# Side-chain replacements in an antibody Fv against an Aminobacterium FeoA protein

The target is a FeoA family protein from Aminobacterium, or possibly one domain of it. FeoA proteins are associated with bacterial uptake of ferrous iron.

Target sequence: MMPLSFVREGAVVKVENLAGGMSFRKRMAELGLLPGSVFTVLRTGGGPFLLKIGETRLALGQGVGNRIFVREI

Starting antibody Fv: VH: QVQLVQSGAEVKKPGASVKVSCKAFGYTFTAALIHWVRQAPGQGLEWVGWIFPGTGFTNYAQKFQGRVTMTRDTSISTAYMELSRLRSDDTAVYYCARVTSPTRAMDIWGQGTMVTVSS VL: DIQMTQSPSSVSASVGDRVTIACRASESIKEKLNWYQQRPGKAPQLLIYAASNLQSGVPSRFSGSGSGTDFTLTINSLQPEDFATYYCQQNFSSTLTFGGGTKLEIK

Structure prediction before any mutation:
């Protein structure tokens, strides 16, 4: 398990945990980022993280990526 | 130079607690995980858990759940592992180790802290 | 927990020998396997990460291979400083586990 910020481009990951209060967890849930969610990391480095969840693409700020903990699958 | 420096050896009685420190040098402390690994005399390596100093988030091995607490002080780049209700089989060298990208492996280790639990 | 089984538990070898150490995972861990060397009285040191990648500063006589459940560490020309204990470790699961270690001794 590692922060999303450690994940390389092209990796397929599963959300294991979220480091935040109920407000943060609710915001992530609204984006489809719950424990058990699977997505592909399309872009890292320097800018926002770009993720692919099914057909949807999602951009996350770097600070948010340090609060999402994933396991590479 | 990247380095982890741990606190000195400790001798404790059963039922006591111990708190080991791990001070980081030469890298951004909040950007890497700190893992804790122990080794009983003549035995192999056993993972205790990790802390992410950037958020304070922790992940503990099930065996230590309820007895271990990992904390950090980002103002002095120091991680801590506290183990409570000590028993003789907690006698071990306790290591801290850094994990970051790109390796995602324990690439820098502290020198180890011997904790001896005896009556 | 993912169990990591190392074999052999110990091996005697001479300087210049080729030595192979095996590590087996109880379930697939893909390439998420690391190798560490521990010399007597010292902290472990990273040798290989992600099954086959040499850590910076590690001599090229060390190599790693495998994926899934079966992994090997190979030392092609054993040197005096290589007499140590070697540990595999998986970081695929959220619970990290080490192999039992392989002690490499002078014959």
């Amino acid at each position: 398990m590692m922060p999303l910020s450690f994940v390389r481009e092209g990796a397929v990951v599963k959300v294991e945990n979220l480091a935040g209060g109920m407000s943060f967890r609710k915001r992530m849930a609204e984006l489809g980022l719950l424990p058990g969610s699977v997505f592909t990391v399309l872009r890292t480095g320097g800018g926002p993280f770009l993720l692919k969840i099914g057909e949807t693409r999602l951009a996350l700020g770097q600070g948010v990526g340090n609060r999402i903990f994933v396991r590479e699958i | 130079q990247v380095q982890l420096v741990q606190s000195g050896a400790e001798v404790k009685k059963p039922g006591a607690s111990v708190k080991v420190s791990c001070k980081a040098f030469g890298y951004t402390f909040t950007a890497a995980l700190i893992h804790w690994v122990r080794q009983a005399p003549g035995q192999g390596l056993e993972w205790v858990g990790w802390i992410f100093p950037g958020t304070g988030f922790t992940n503990y091995a099930q065996k230590f759940q309820g007895r271990v607490t990992m904390t950090r002080d980002t103002s002095i780049s120091t991680a801590y592992m506290e183990l409570s209700r000590l028993r003789s089989d907690d006698t071990a060298v306790y290591y801290c180790a850094r994990v970051t990208s790109p390796t995602r492996a324990m690439d820098i280790w502290g020198q180890g802290t011997m904790v001896t639990v005896s009556s | 927990d993912i169990q990591m089984t190392q074999s052999p538990s110990s091996v005697s070898a001479s300087v210049g020998d080729r030595v192979t150490i095996a590590c087996r995972a109880s379930e697939s861990i893909k390439e998420k396997l690391n190798w560490y060397q521990q010399r007597p009285g010292k902290a472990p040191q990273l040798l290989i990460y992600a099954a086959s990648n040499l850590q910076s500063g590690v001599p090229s006589r060390f190599s790693g291979s495998g994926s899934g459940t079966d992994f090997t560490l190979t030392i092609n020309s054993l040197q005096p400083e290589d007499f140590a204990t070697y540990y595999c470790q998986q970081n695929f699961s959220s619970t990290l586990t080490f192999g039992g270690g392989t002690k490499l001794e002078i014959k």

Numbering runs sequentially along each chain, without an antibody numbering scheme. The site on the target combines its N-terminal stretch from Met1 to Arg8, a mostly strand segment from Glu16 to Ala19, and its C-terminal stretch from Asn66 to Ile73.

All structures and outcomes here are computed, and none has been checked by experiment. Each candidate is made from, and compared with, the best design so far, called the baseline.

## Heavy-chain T55V

Heavy-chain Thr55, in CDR-H2, only grazes target Ala19, Asn66, Arg67 and Phe69. Replacing it with valine strengthens predicted binding.

Valine packs against target Asn66 and Arg67, and heavy-chain Arg104 gains a salt bridge to target Glu72. Exchanging a hydroxyl for a methyl probably suits the nonpolar parts of these helical neighbours. This candidate becomes the baseline.

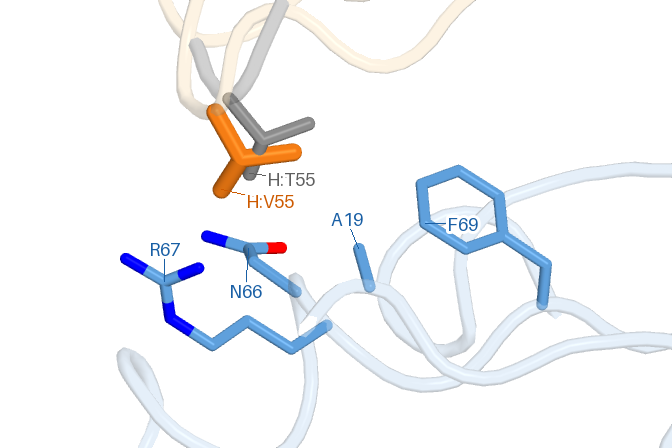
Heavy-chain T55V, with the old side chain gray, the new one orange, and target Ala19, Asn66, Arg67 and Phe69 blue. The close-ups each come from a single predicted structure, whose polar contacts are dashed; a bond that most other predictions lack is treated as absent in the text.

## Heavy-chain V99W and T100V

Two replacements are made in CDR-H3, where heavy-chain Val99 and Thr100 each brush target Phe6. The predicted outcome for binding is a steep decline.

The candidate cannot be placed reliably on the target, so its contacts are unknown. Bulky tryptophan may distort the loop, or the threonine hydroxyl may have supported it. The baseline stays.

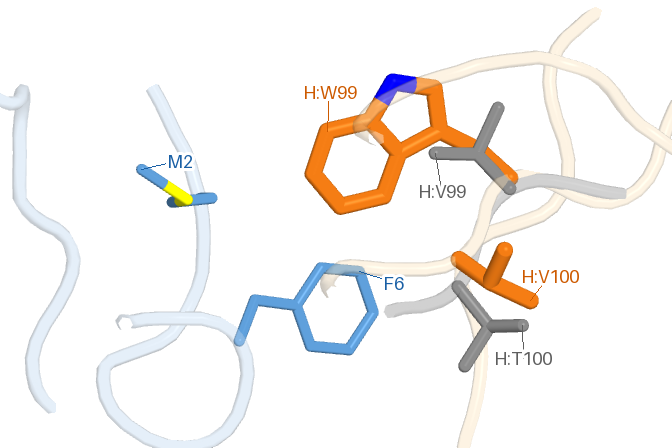
Heavy-chain V99W and T100V laid onto the earlier design's pose, beside target Met2 and Phe6.

## Heavy-chain S101K and light-chain S94T

Heavy-chain Ser101 in CDR-H3 rests on target Phe6, and light-chain Ser94 in CDR-L3 on target Met1. Together, the replacements render the antibody a more potent binder in the prediction.

Lysine keeps the packing and adds a hydrogen bond to the backbone of target Ser5, while threonine touches both target Met1 and Glu16. Target Glu72 gains a salt bridge with light-chain Lys30 and loses the one with heavy-chain Arg104. Lysine's reach or threonine's extra methyl could explain the gain, and both replacements are carried forward.

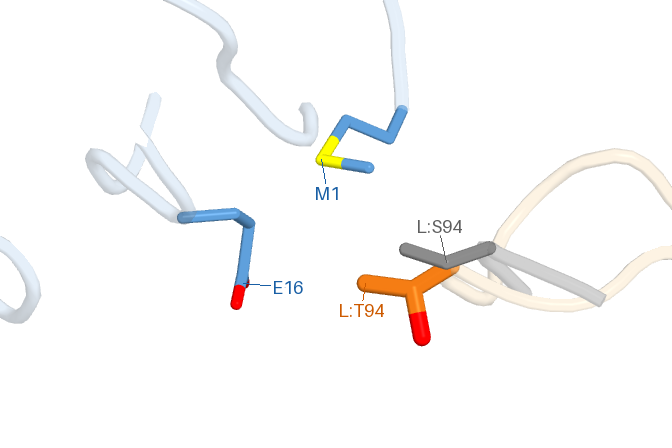
Light-chain S94T beside target Met1 and Glu16.

## Heavy-chain P53M and light-chain L96G

Neither heavy-chain Pro53 in CDR-H2 nor light-chain Leu96 in CDR-L3 touches the target consistently. This candidate is predicted to bind far more loosely than the baseline.

The new residues make no lasting contact either, but others shift: heavy-chain Phe52 loses its packing with target Phe6, heavy-chain Arg104 with target Met2, and light-chain Lys30 with target Ile73. Proline's rigidity or leucine's bulk may hold the loops in position, and both are retained.

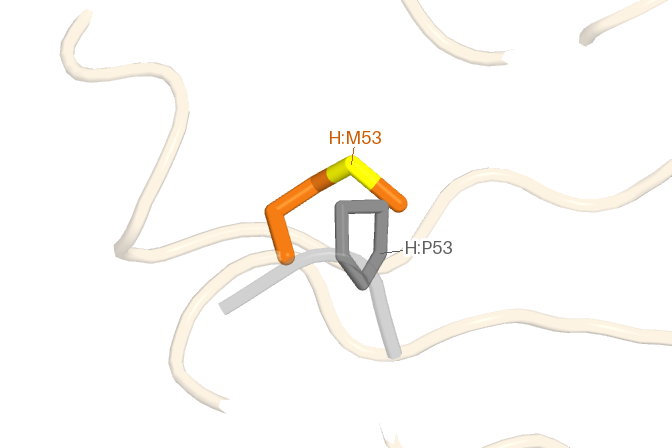
Heavy-chain P53M, with no target residue near enough to be drawn.

## Heavy-chain G54N and light-chain S93G

Heavy-chain Gly54 in CDR-H2 has no regular partner on the target, while light-chain Ser93 in CDR-L3 shares a backbone-to-backbone hydrogen bond with target Met1. If you make both replacements, predicted binding goes up.

Asparagine now meets target Asn66, and glycine preserves the backbone bond, which needs no side chain. Light-chain Thr94 switches from packing against target Glu16 to hydrogen bonding with it. Added contact or a more pliable CDR-L3 may be responsible. Both replacements enter the baseline.

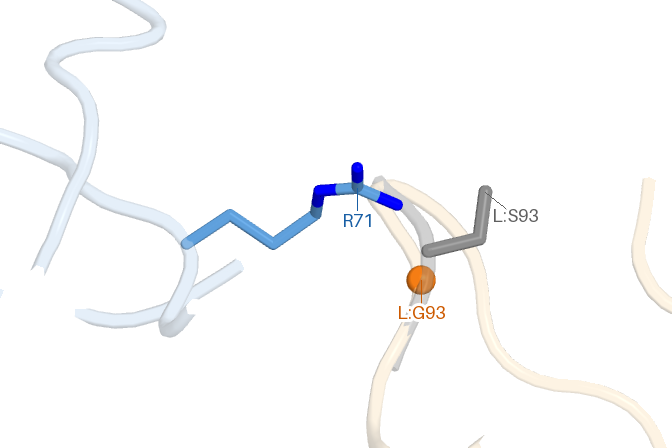
Light-chain S93G beside target Arg71.

## Heavy-chain F52Y

Heavy-chain Phe52 in CDR-H2 nestles among target Pro3, Phe6, Asn66 and Phe69. Tyrosine here leaves predicted binding about as it is.

The new side chain hydrogen bonds to target Ser5 but loses target Phe6, and light-chain Thr94 slips off target Met1. The polar gain may simply offset the lost packing. Phenylalanine stays.

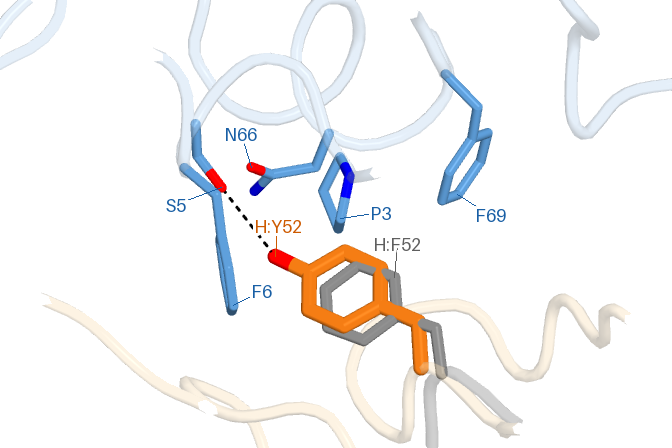
Heavy-chain F52Y among target Pro3, Ser5, Phe6, Asn66 and Phe69.

## Heavy-chain F57M

Methionine replaces heavy-chain Phe57, a CDR-H2 residue lying across target Asn17, Ala19 and Phe69. The computed outcome for binding is essentially no change.

Methionine covers the same residues, suggesting that a flexible nonpolar chain can stand in for the ring. Heavy-chain Val55 gains contact with target Ala19, while light-chain Thr94 loses target Met1. The replacement is not kept.

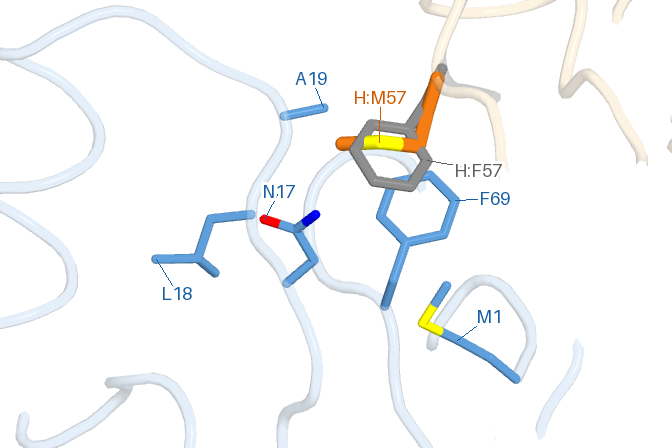
Heavy-chain F57M near target Asn17, Ala19 and Phe69.

## Heavy-chain F57Y and V99D

This candidate alters heavy-chain Phe57, on that same patch, along with heavy-chain Val99 at the fringe of target Phe6. The pair renders the modelled binder neither noticeably more nor less potent.

Tyrosine hydrogen bonds to target Asn17 and trades target Ala19 for Met1, while aspartate remains peripheral. Heavy-chain Arg104 swaps its hydrogen bond to target Phe6 for packing, which heavy-chain Lys101 loses. Gains and losses may cancel, and the baseline is unchanged.

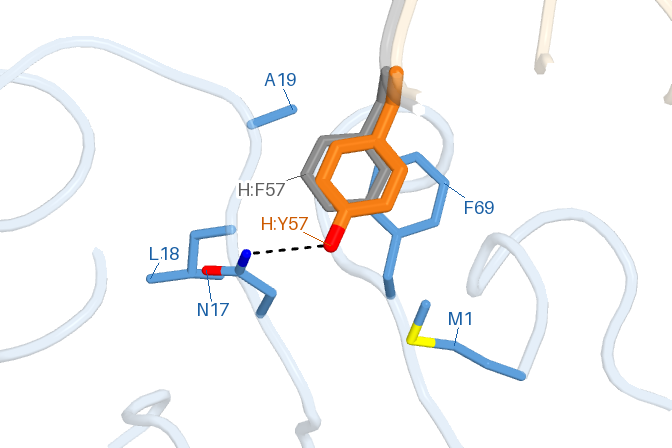
Heavy-chain F57Y near target Met1, Asn17, Ala19 and Phe69.

## Heavy-chain F57W and V99E

Heavy-chain Phe57, against target Asn17, Ala19 and Phe69, now becomes tryptophan, and heavy-chain Val99, skimming target Phe6, becomes glutamate. The candidate is expected to bind more loosely than the baseline.

Tryptophan keeps phenylalanine's partners, and glutamate hardly reaches the target. Hydrogen bonds disappear between heavy-chain Arg104 and target Phe6, and between light-chain Thr94 and target Glu16. Either larger side chain might nudge the interface out of register. Neither is adopted.

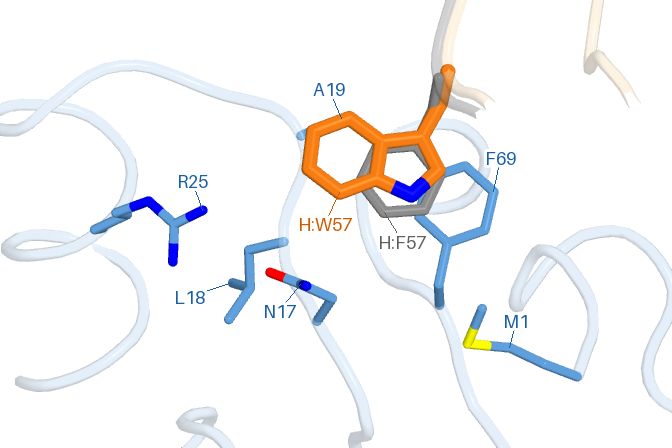
Heavy-chain F57W near target Asn17, Ala19, Arg25 and Phe69.

## Heavy-chain L33V and R104E

Heavy-chain Leu33 in CDR-H1 contacts target Pro3 and Phe6. Heavy-chain Arg104 in CDR-H3 lies against target Met2 and hydrogen bonds to the backbone of target Phe6. If you replace both, modelled binding goes down.

Both new residues keep their packing partners, but glutamate cannot donate arginine's hydrogen bond. Heavy-chain Lys101 also loses target Phe6, and light-chain Thr94 loses target Met1. An acid may sit poorly beside this largely nonpolar surface, or valine may fill less space. The baseline stands.

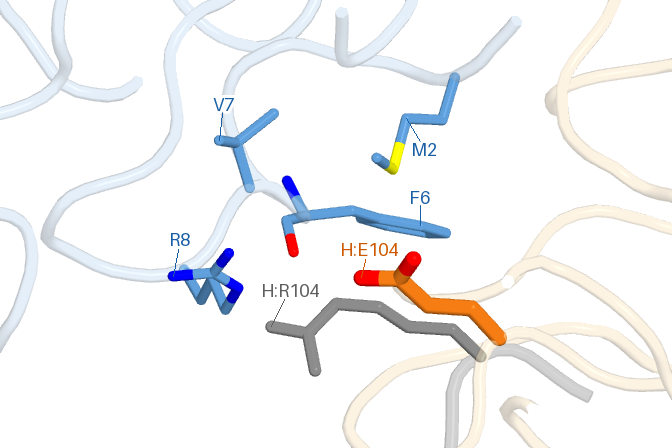
Heavy-chain R104E beside target Met2, Phe6, Val7 and Arg8.

## Heavy-chain W50G and light-chain T94K

Heavy-chain Trp50 in CDR-H2 spans target Met1 and Phe69, while light-chain Thr94 touches target Met1 and hydrogen bonds to target Glu16. These replacements weaken predicted binding.

Lysine forms a salt bridge with target Glu16, but glycine makes no dependable contact, and neither packs against target Met1. The new charge pair probably cannot repay the loss of so much nonpolar surface. The candidate is set aside.

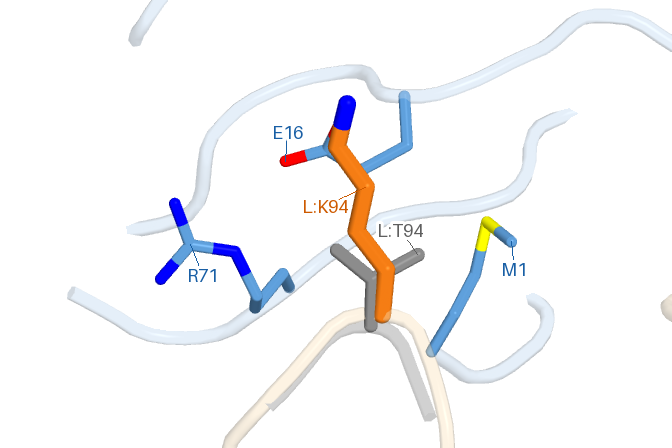
Light-chain T94K beside target Met1, Glu16 and Arg71.

## Heavy-chain W50R and light-chain K32D

Arginine replaces heavy-chain Trp50 over target Met1 and Phe69. Aspartate replaces light-chain Lys32 in CDR-L1, which forms a salt bridge with target Glu72 but sits near the like charge of target Arg8. The predicted result is a large decline in binding.

Arginine retains only target Met1, aspartate falls out of contact, and light-chain Thr94 loses its bond to target Glu16. Losing aromatic packing and a salt bridge together likely outweighs any relief from repulsion. Neither replacement is kept.

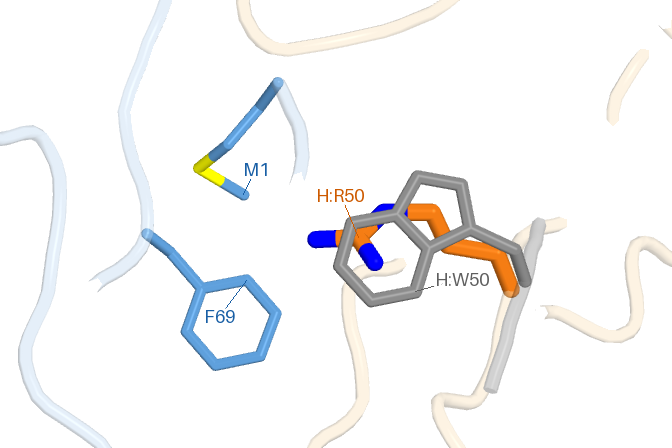
Heavy-chain W50R beside target Met1 and Phe69.

## Heavy-chain A32R and F57L

Heavy-chain Ala32 in CDR-H1 just reaches target Phe6, and heavy-chain Phe57 covers target Asn17, Ala19 and Phe69. The replacements render the binder far less potent in the prediction.

Leucine holds only target Phe69, and arginine adds no firm contact. Heavy-chain Lys101 and Arg104 lose their hydrogen bonds to the target backbone. Leucine may be too short for its patch, or the large arginine may disturb CDR-H3. The baseline remains.

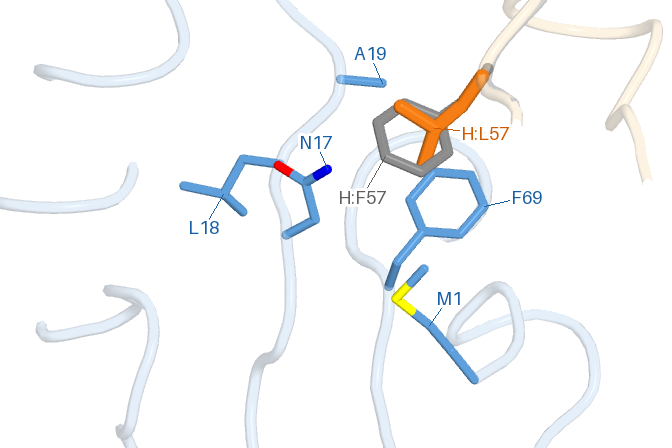
Heavy-chain F57L near target Asn17, Ala19 and Phe69.

## Heavy-chain F57E and K101S

Glutamate takes the place of heavy-chain Phe57 on the same patch. Heavy-chain Lys101, which bonds to the backbone of target Ser5 and leans on target Phe6, reverts to serine. Binding is predicted to be looser than the baseline's.

Glutamate hydrogen bonds to target Asn17 and still touches target Ala19 and Phe69. Serine keeps the packing but not the backbone bond. That loss, or the cost of placing a charge against nonpolar groups, could explain the decline. Both replacements are dropped.

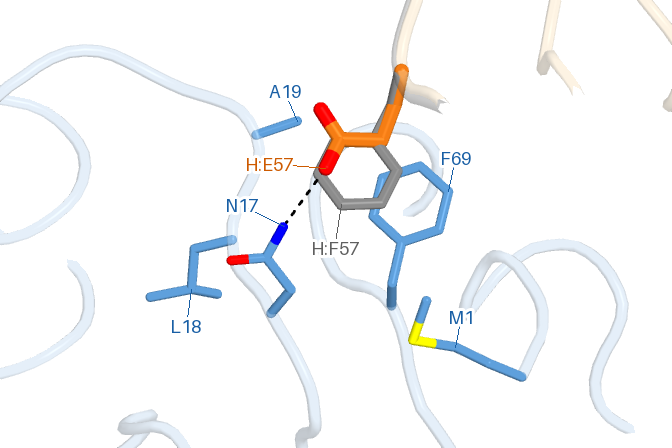
Heavy-chain F57E near target Asn17, Ala19 and Phe69.

## Light-chain K30I and G93D

Light-chain Lys30 in CDR-L1 rests on target Ile73 and hydrogen bonds to its backbone, while light-chain Gly93 bonds to the backbone of target Met1. If you make these replacements, predicted binding roughly stays put.

Both new residues make only glancing contact, and both bonds vanish. Fresh packing of light-chain Phe92 against target Arg71 may compensate, or the bonds may contribute little. The baseline is retained.

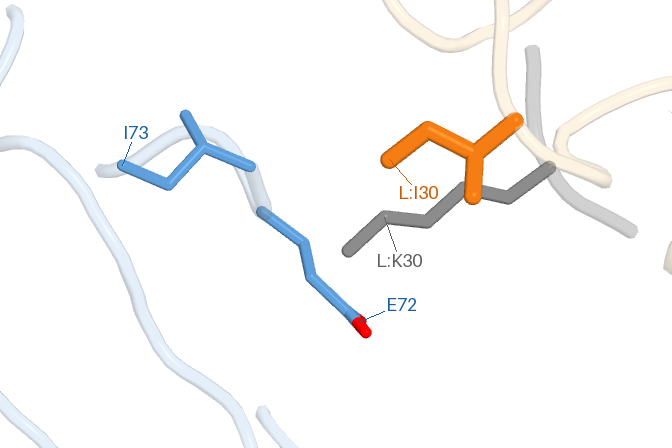
Light-chain K30I beside target Glu72 and Ile73.

## Heavy-chain R104I and light-chain K30L

Heavy-chain Arg104 touches target Met2 and bonds to the backbone of target Phe6, while light-chain Lys30 both touches and bonds to target Ile73. Making both nonpolar leaves computed binding much as it is.

Isoleucine packs against target Met2 and Phe6, leucine against target Ile73, and light-chain Phe92 against target Arg71. Nonpolar contact appears to make up for the lost hydrogen bonds. The candidate does not displace the baseline.

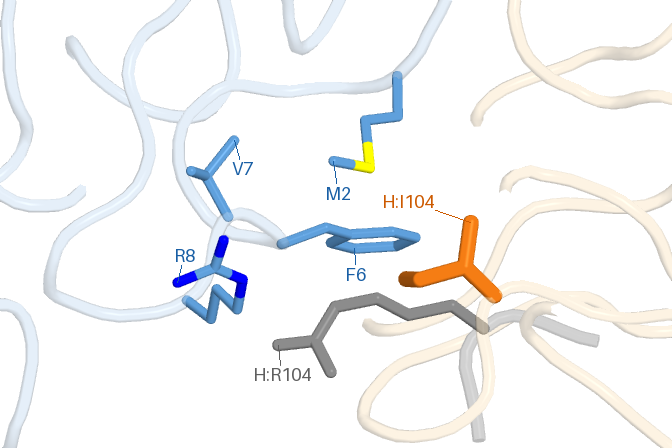
Heavy-chain R104I beside target Met2, Phe6, Val7 and Arg8.

## The resulting design

The best design in this series carries heavy-chain G54N, T55V and S101K with light-chain S93G and S94T. Its predicted binding is far better than the start's, and its interface is modelled with confidence.

Final sequence: VH: QVQLVQSGAEVKKPGASVKVSCKAFGYTFTAALIHWVRQAPGQGLEWVGWIFPNVGFTNYAQKFQGRVTMTRDTSISTAYMELSRLRSDDTAVYYCARVTKPTRAMDIWGQGTMVTVSS VL: DIQMTQSPSSVSASVGDRVTIACRASESIKEKLNWYQQRPGKAPQLLIYAASNLQSGVPSRFSGSGSGTDFTLTINSLQPEDFATYYCQQNFGTTLTFGGGTKLEIK

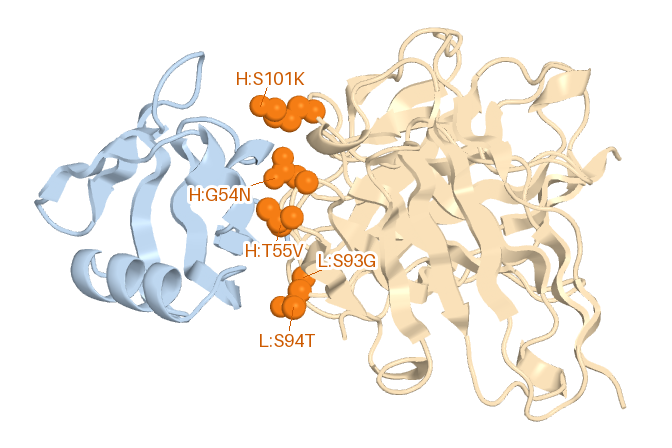
The whole final complex, with the target pale blue, the binder pale orange and side chains that differ from the start as orange spheres.

## What this target wants from a binder

The predictions favor a nonpolar core in which heavy-chain Leu33, Trp50 and Phe52 cover target Met1, Pro3, Phe6 and Phe69, with tyrosine tolerated at position 52. Valine at heavy-chain 55, against target Asn66 and Arg67, is the only replacement shown to help on its own. Heavy-chain 57 suits phenylalanine or methionine, and apparently tyrosine. Tryptophan, leucine and glutamate there appear only in poorer candidates, each alongside another replacement.

Around the core, the favored design has heavy-chain Asn54 against target Asn66, heavy-chain Lys101 reaching the backbone of target Ser5, and light-chain Gly93 and Thr94 engaging target Met1 and Glu16. Light-chain Lys32 pairs with target Glu72. Heavy-chain 104 and light-chain 30 seem to accept either basic or aliphatic side chains.

With the caution that this evidence comes from paired replacements, the predictions argue against removing heavy-chain Trp50, placing acids at heavy-chain 104 or light-chain 32, and crowding heavy-chain 32 or 99. They also favor keeping heavy-chain Pro53 and light-chain Leu96, which may shape the interface from behind.